# Fitting a minibinder to a GSKIP domain

A site built largely from β-strands poses two chemical problems at once. Its free backbone groups need hydrogen-bond partners in the proper geometry, while its mixture of greasy and charged side chains needs a complementary surface. Here the site belonged to a GSKIP domain-containing protein from Cyanobacteriota, and the partner was a 93-residue minibinder. All structures and binding effects described here were computed, and none was measured.

Target sequence: MLEVTTIKQTALNYLLSDLEVFPDHHHLFEVVGATCFDNNECMVNISIVGLVGKYWNVFVDSNTGEVLPGCEFNTDGQDLNEPHQYSHLPDYLNQLLDRLTAEEVIRQIRRR

Starting binder: MSLIEALREALLSTLRASSEKQGRSAEEIDRIVESTIRVFEALGVKDFEYEPSKDGKAASPFHDMLVRRYGMTPEEANRVLVQASDDFRNPPQ

Co-folded model of the target and the binder:
Amino acid sequence: MLEVTTIKQTALNYLLSDLEVFPDHHHLFEVVGATCFDNNECMVNISIVGLVGKYWNVFVDSNTGEVLPGCEFNTDGQDLNEPHQYSHLPDYLNQLLDRLTAEEVIRQIRRR
Amino acid sequence: MSLIEALREALLSTLRASSEKQGRSAEEIDRIVESTIRVFEALGVKDFEYEPSKDGKAASPFHDMLVRRYGMTPEEANRVLVQASDDFRNPPQ
Repeated sequence: MLEVTTIKQTALNYLLSDLEVFPDHHHLFEVVGATCFDNNECMVNISIVGLVGKYWNVFVDSNTGEVLPGCEFNTDGQDLNEPHQYSHLPDYLNQLLDRLTAEEVIRQIRRR
Repeated sequence: MSLIEALREALLSTLRASSEKQGRSAEEIDRIVESTIRVFEALGVKDFEYEPSKDGKAASPFHDMLVRRYGMTPEEANRVLVQASDDFRNPPQ
């Protein structure tokens, strides 16, 4: 089993690459938790500084370090009525968050 | 100290300390504790780290569960998860 520190860094690097975050903005992303399960999967929770109720779950094989399918963005749905307005974030990240938030909230509503 | 023991102690400690302010009975506290333990056991959690963001705001499925499902305040949920994580990783005795 890989060290949890390695698993967290792997997940963070994957997310930054997948979202095409510019190197100057990598510091805005933080690992806020990690949970390893008895099936050799670890869930890494990644958020952006200053966000409330928005985060990614990245899943990593704890033995190989492979990032598994099913990376998730989660939101509490509060932002449906309020556009993103995070003044500490560059515009492209605010636009990304707004799109991801709207898509996830619509998906949650349709699942009802 | 196991993760389950650390989680149980963190829940009991936090919820009992705030029970008067939040109007929780001992029975309600016991239900929250047992339900939370059951979830961690059912998921097969073997290792758990929780480090709040720089701004002190938490973003975690477990934090969401404690707040939304059990009516804990965000501050209570954060304290429970931090304490359980810390005590599991660095047992106090």

In the starting model, the binder's first strand ran alongside target V32 to C36, backbone to backbone, while its third helix lay against target T35, M43 and Y55. Each round made swaps in the best binder so far, the incumbent. Target residues are always marked as such; all others are the binder's.

## Round 1: G44D/D55S

The G44D/D55S swaps reduced predicted affinity for the target. In its loop, D44 kept glycine's backbone hydrogen bond to target D38 but set one carboxylate beside another. In a later loop, S55 lost the hydrogen bond that aspartate had made to the backbone of target G50. Either repulsion or the missing bond could have been responsible, and the starting design stayed.

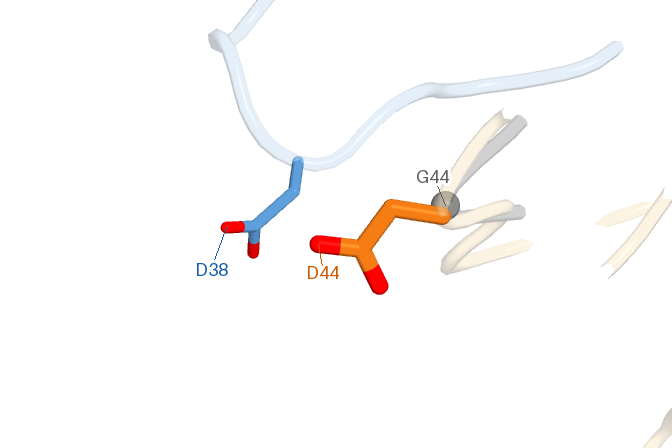
G44D beside target D38, with the old side chain gray, the new one orange and target residues blue. Here and below, any dashes link polar atoms that lie close in one sampled model; the description keeps to bonds found in a majority of the models.

## Round 2: D47F/K54R

The binder bearing D47F/K54R was predicted to engage the target less tightly than the incumbent, and was dropped. It adopted a different pose, in which strand position 47 lost its backbone bond to target C36. Loop residue K54 had only grazed target E30, and neither new side chain found a lasting partner. The contacts did not reveal why the binder moved.

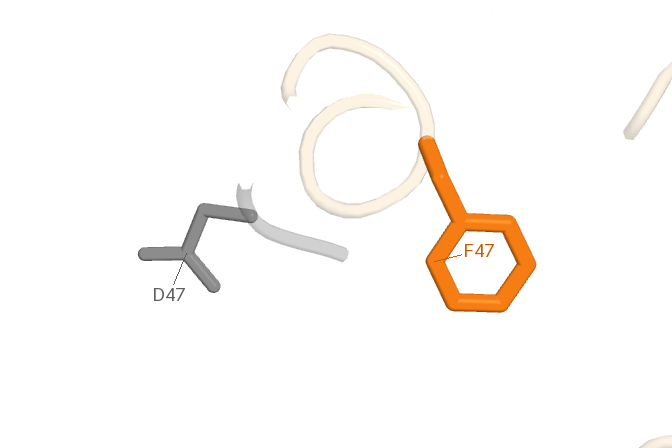
D47F, with the old binder laid onto the new pose and no target residue near enough to draw.

## Round 3: G44T/D47Y

The models marked G44T/D47Y as probably a far better binder, and it became the incumbent. Both positions kept their backbone bonds and added close contacts, T44 with target D38 and Y47 with target V4 and C36. Elsewhere, E49 settled against target K8, and F62 against target M43. An aromatic ring plausibly suited the nonpolar patch better than aspartate had. Yet phenylalanine had made no such contact in round 2, so the hydroxyl or the accompanying swaps may have mattered.

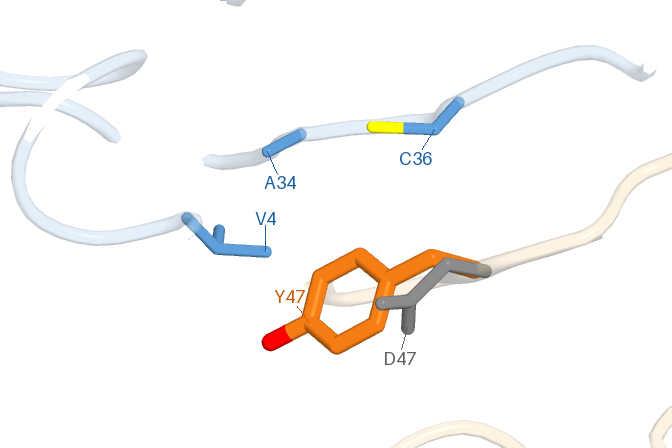
D47Y with target V4, A34 and C36.

## Round 4: T44H/F48M

With T44H/F48M, the prediction was far weaker binding, and the pair was discarded. H44 lost threonine's hold on target D38, backbone bond included, and strand residue M48 lost phenylalanine's light touch on target A34 and T35. The pose shifted, separating L43 from target F37, K46 from target D38 and F62 from target M43. The disturbance thus reached well beyond the swapped residues.

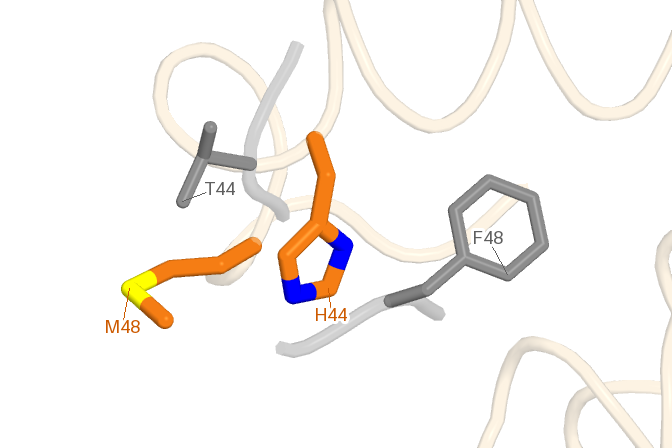
T44H/F48M, with the old binder laid onto the new pose and no target residue within drawing range.

## Round 5: P52V/A59G

Following P52V/A59G, the target was expected to be bound far worse than by the incumbent, which stayed. In the loop after the strand, P52 had brushed target V32 and A59 had rested on target Y55. The variant could not be placed reliably. Removing a proline and adding a glycine both free the backbone, so a loosened loop was one possible cause.

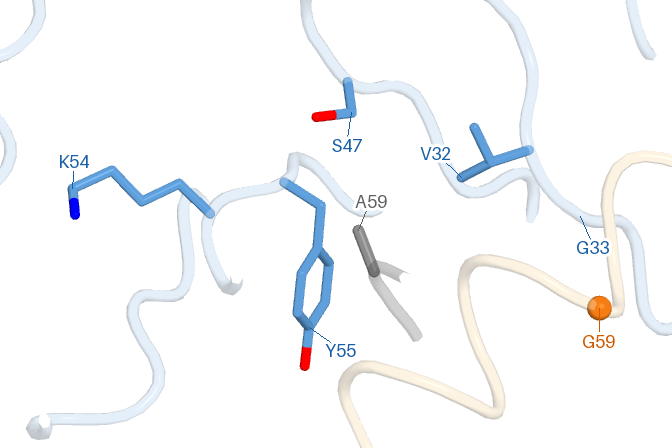
A59G laid onto the earlier design's pose, with target V32, G33, S47, K54 and Y55.

## Round 6: E49L/P61F

Under E49L/P61F, computed binding was far worse, and neither swap was kept. Strand residue E49 had formed a salt bridge with target K8 and a backbone bond with target A34, while P61 in the third helix had nestled against target M43 and Y55. Leucine cannot pair with a charge, and phenylalanine needs much more room than proline, but no trustworthy pose emerged to support either explanation.

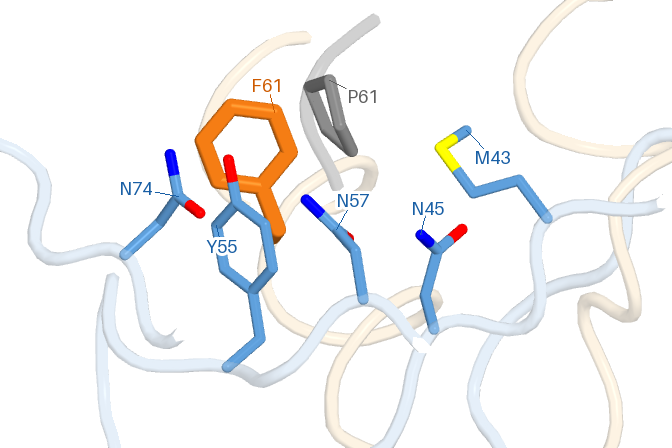
P61F laid onto the earlier design's pose, with target M43, N45, Y55, N57 and N74.

## Round 7: L43I/F62M

The L43I/F62M swaps sharply reduced predicted affinity and were rejected. In the second helix, I43 still met target F37 as leucine had. In the third, M62 failed to maintain the ring's contacts with target T35 and M43. That made the loss of phenylalanine's broad, rigid face the likelier cause, although a β-branched isoleucine can also strain a helix.

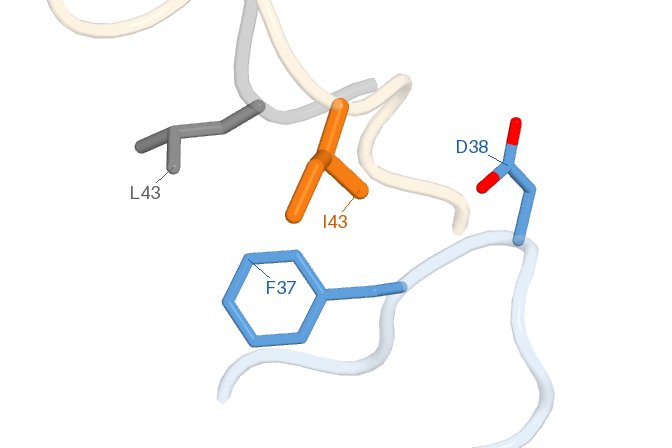
L43I with target F37 and D38.

## Round 8: Y47D/P61Q

The binder bearing Y47D/P61Q was modelled as engaging the target far less tightly than the incumbent, and was set aside. Its placement was uncertain. The swaps removed the ring that had covered target V4 and C36, and put a flexible, polar glutamine where proline had met target M43 and Y55. Nonpolar contact may therefore have suffered in both regions.

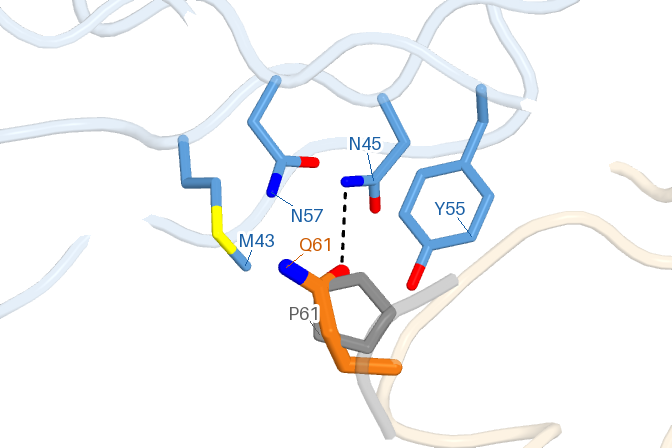
P61Q with target M43, N45, Y55 and N57.

## Round 9: F48Y/D64N

F48Y/D64N came out of the calculation as probably a worse binder, leaving the incumbent in place. Y48 leaned more firmly on target T35 than phenylalanine had, but F62 lost touch with target M43. In the third helix, D64 had hydrogen-bonded to target Y55, whereas N64 lay against target D76 instead. A carboxylate generally accepts a tyrosine's hydrogen bond more strongly than an amide does, which may have contributed.

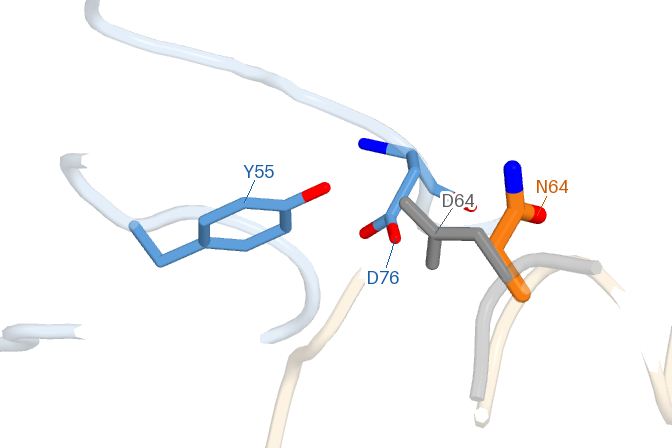
D64N with target Y55 and D76.

## Round 10: V45W/Y47W

For V45W/Y47W, the upshot was much poorer predicted binding, and the incumbent stood. Loop residue V45 had fitted against target T35 and F37, and Y47 against target V4 and C36. Tryptophans at both positions may have been too bulky to let the strands pair, though the variant gave no dependable structure in which to check.

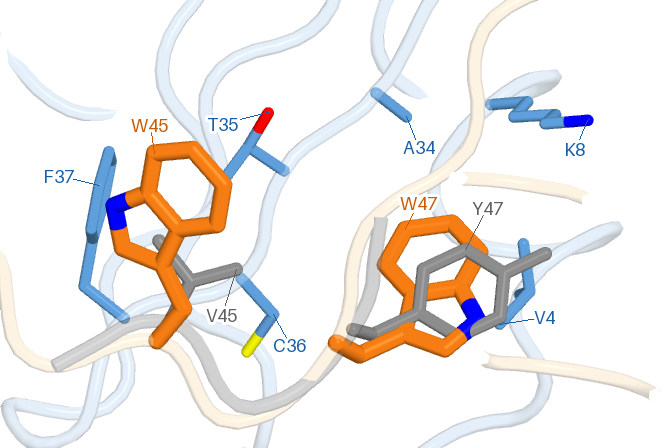
V45W/Y47W with target V4, K8, A34, T35, C36 and F37.

## Round 11: E49Q/F62L

Following E49Q/F62L, the target was predicted to be held far more weakly, so both swaps were abandoned. Glutamine removed the charge facing target K8, and leucine removed the ring spanning target T35 and M43. No convincing pose was found. Both positions had now figured in repeated large losses, but always alongside another swap.

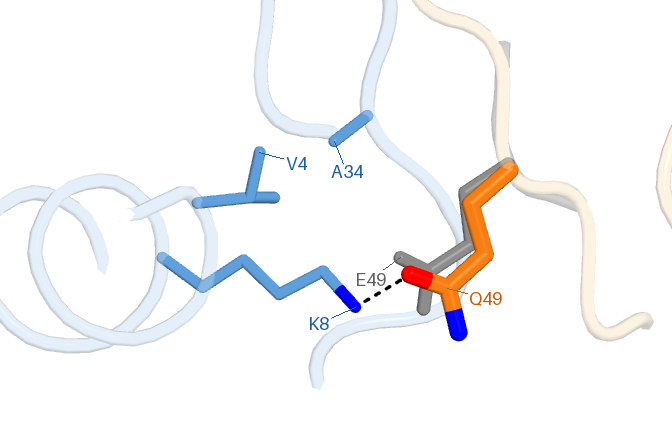
E49Q with target V4, K8 and A34.

## Round 12: L43M/R68K

Under L43M/R68K, modelled binding was essentially unaffected, and the incumbent was retained. The binder's M43 took over leucine's contact with target F37. In the third helix, R68 had lain against target D76 and hydrogen-bonded to its backbone, whereas K68 scarcely reached it. D64 also eased away from target Y55. Those contacts looked dispensable, unless methionine made up the difference.

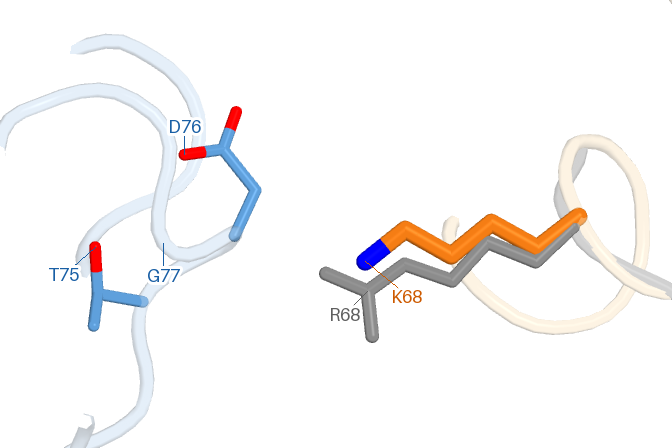
R68K with target T75, D76 and G77.

## Round 13: E51F/S53Y

The E51F/S53Y swaps greatly reduced computed affinity and went no further. Strand residue E51 had made a backbone bond to target V32, and loop residue S53 had skimmed target E30 and V32. Phenylalanine could in principle make the same bond, so the old contacts did not explain the loss, and the new pose was too uncertain to interpret.

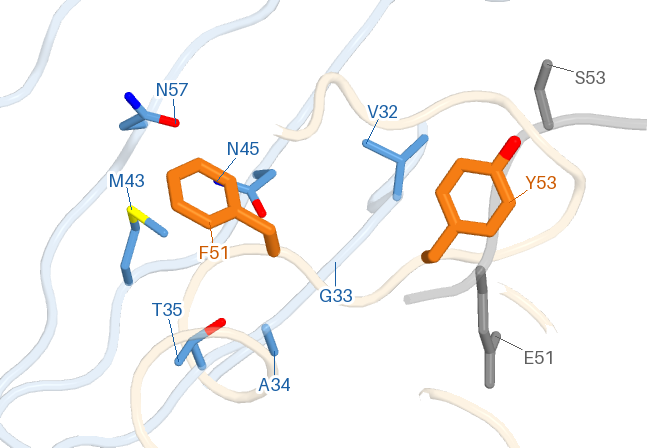
E51F/S53Y laid onto the earlier design's pose, with target V32, G33, A34, T35, M43, N45 and N57.

## Round 14: T44K/P74R

The binder bearing T44K/P74R was predicted to engage the target more tightly than the incumbent, and replaced it. K44 preserved threonine's contacts with target D38, adding a complementary charge but no salt bridge. In the fourth helix, where proline had made no lasting contact, R74 reached target V52 and Q78 and formed a salt bridge with target D76.

A58 also gained contact with target V32, and A59 with target G53, although D64 now sat near the like charge of target D76. The arginine's reach offered the more obvious explanation, but lysine could have shared in the gain.

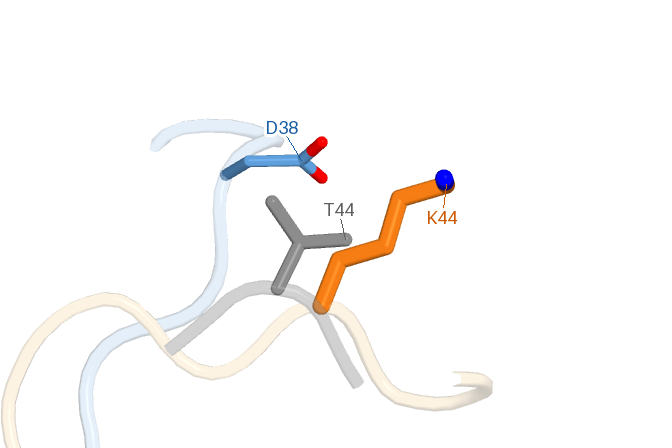
T44K with target D38.

## Round 15: E49D/R74P

The models marked E49D/R74P as probably a worse binder, so E49 and R74 stayed. The shorter D49 kept the salt bridge to target K8 and the backbone bond to target A34, but no longer lay snugly along the lysine. Restoring proline erased the contacts with target V52, D76 and Q78, and the recent gains at A58 and A59 vanished, though Y50 picked up target V32. This fitted a useful role for R74 without isolating it.

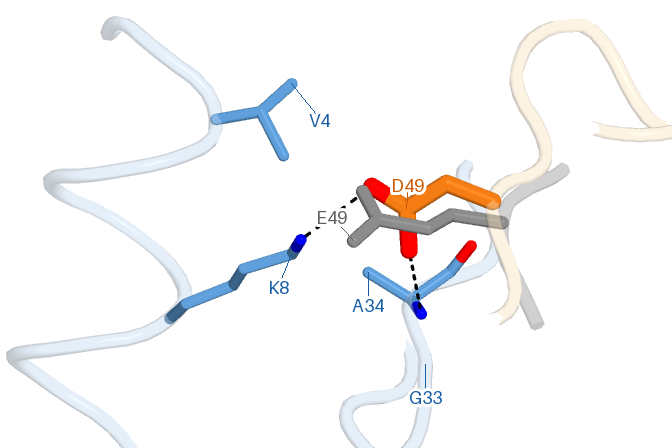
E49D with target V4, K8, G33 and A34.

## Round 16: F48W/F62I

The story with F48W/F62I was far worse predicted binding, and the pair was dropped. W48 made fuller contact with target T35, and E49 with target A34, but I62 lost target T35 and M43, and D64 drew away from target D76. As in round 7, an aliphatic residue seemed unable to stand in for F62, and extra bulk at 48 brought no rescue.

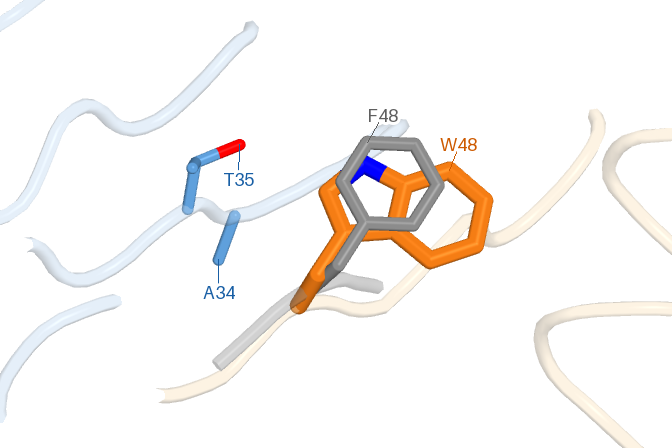
F48W with target A34 and T35.

## Round 17: K57R/A59G

Following K57R/A59G, the target was expected to be bound about as well as by the incumbent, which was kept. Loop residue R57 retained lysine's contact with target V52 and added a backbone bond to target G53. G59 only grazed target G53 and Y55, where alanine had sat closely, and D55 lost its bond to target G50. Gains and losses may have cancelled. Glycine's acceptability here cast suspicion on P52V in round 5, although the backgrounds differed.

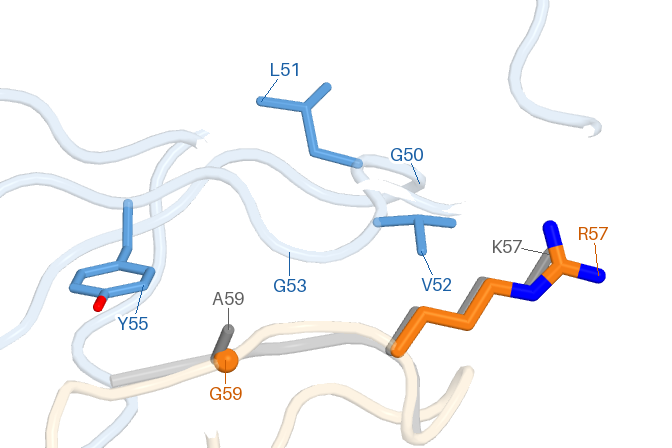
K57R/A59G with target G50, L51, V52, G53 and Y55.

## Round 18: Y47R/S60I

Under Y47R/S60I, predicted binding was far worse, and the incumbent remained. R47 kept tyrosine's contacts and added target M1, while E49 reached target V4. Loop residue I60 pressed on target V32 and N45, whereas serine had only brushed target N45 and Y55. Against that, A59 slipped from target G53, and D64 sat less closely on target Y55. These exchanges did not readily explain so large a loss.

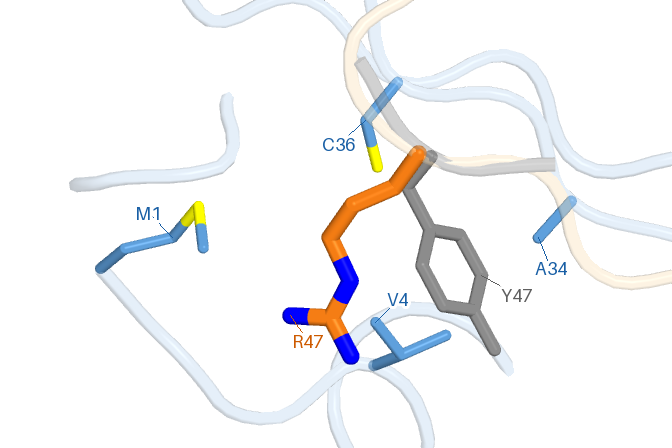
Y47R with target M1, V4, A34 and C36.

## The final design and what the target wants

The best design came from round 14. It carried G44K/D47Y/P74R relative to the start and was predicted to bind far better, with a confidently modelled interface.

Final binder: MSLIEALREALLSTLRASSEKQGRSAEEIDRIVESTIRVFEALKVKYFEYEPSKDGKAASPFHDMLVRRYGMTREEANRVLVQASDDFRNPPQ

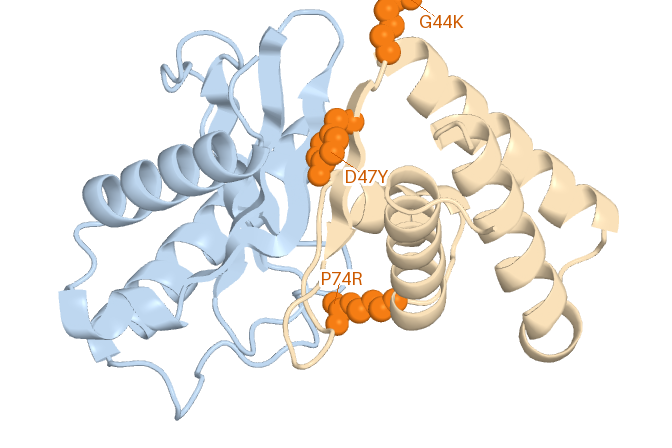
The final complex, with the target pale blue, the binder pale orange and the side chains that differ from the start as orange spheres.

The predictions favored a binder whose backbone at 44, 46, 47, 49 and 51 paired with the target between V32 and D38. Along that stretch, the preferred designs had tyrosine at 47 over target V4 and C36, glutamate at 49 against target K8, and lysine or threonine at 44 beside target D38. Moderate nonpolar side chains covered target F37: valine at 45, and leucine or methionine at 43.

In the helices, the models favored compact P61 and aromatic F62 around target M43, a hydrogen-bonding aspartate at 64 for target Y55, and a long, positive arginine at 74 for target D76. Exchanges between lysine and arginine appeared tolerable at 57 and 68.

The predictions argued against an acid at 44, a neutral residue at 49, replacing P61 or F62, and adding aromatic bulk at 45, 48, 51 or 53. Because every swap came with a partner, each of these preferences remained an inference.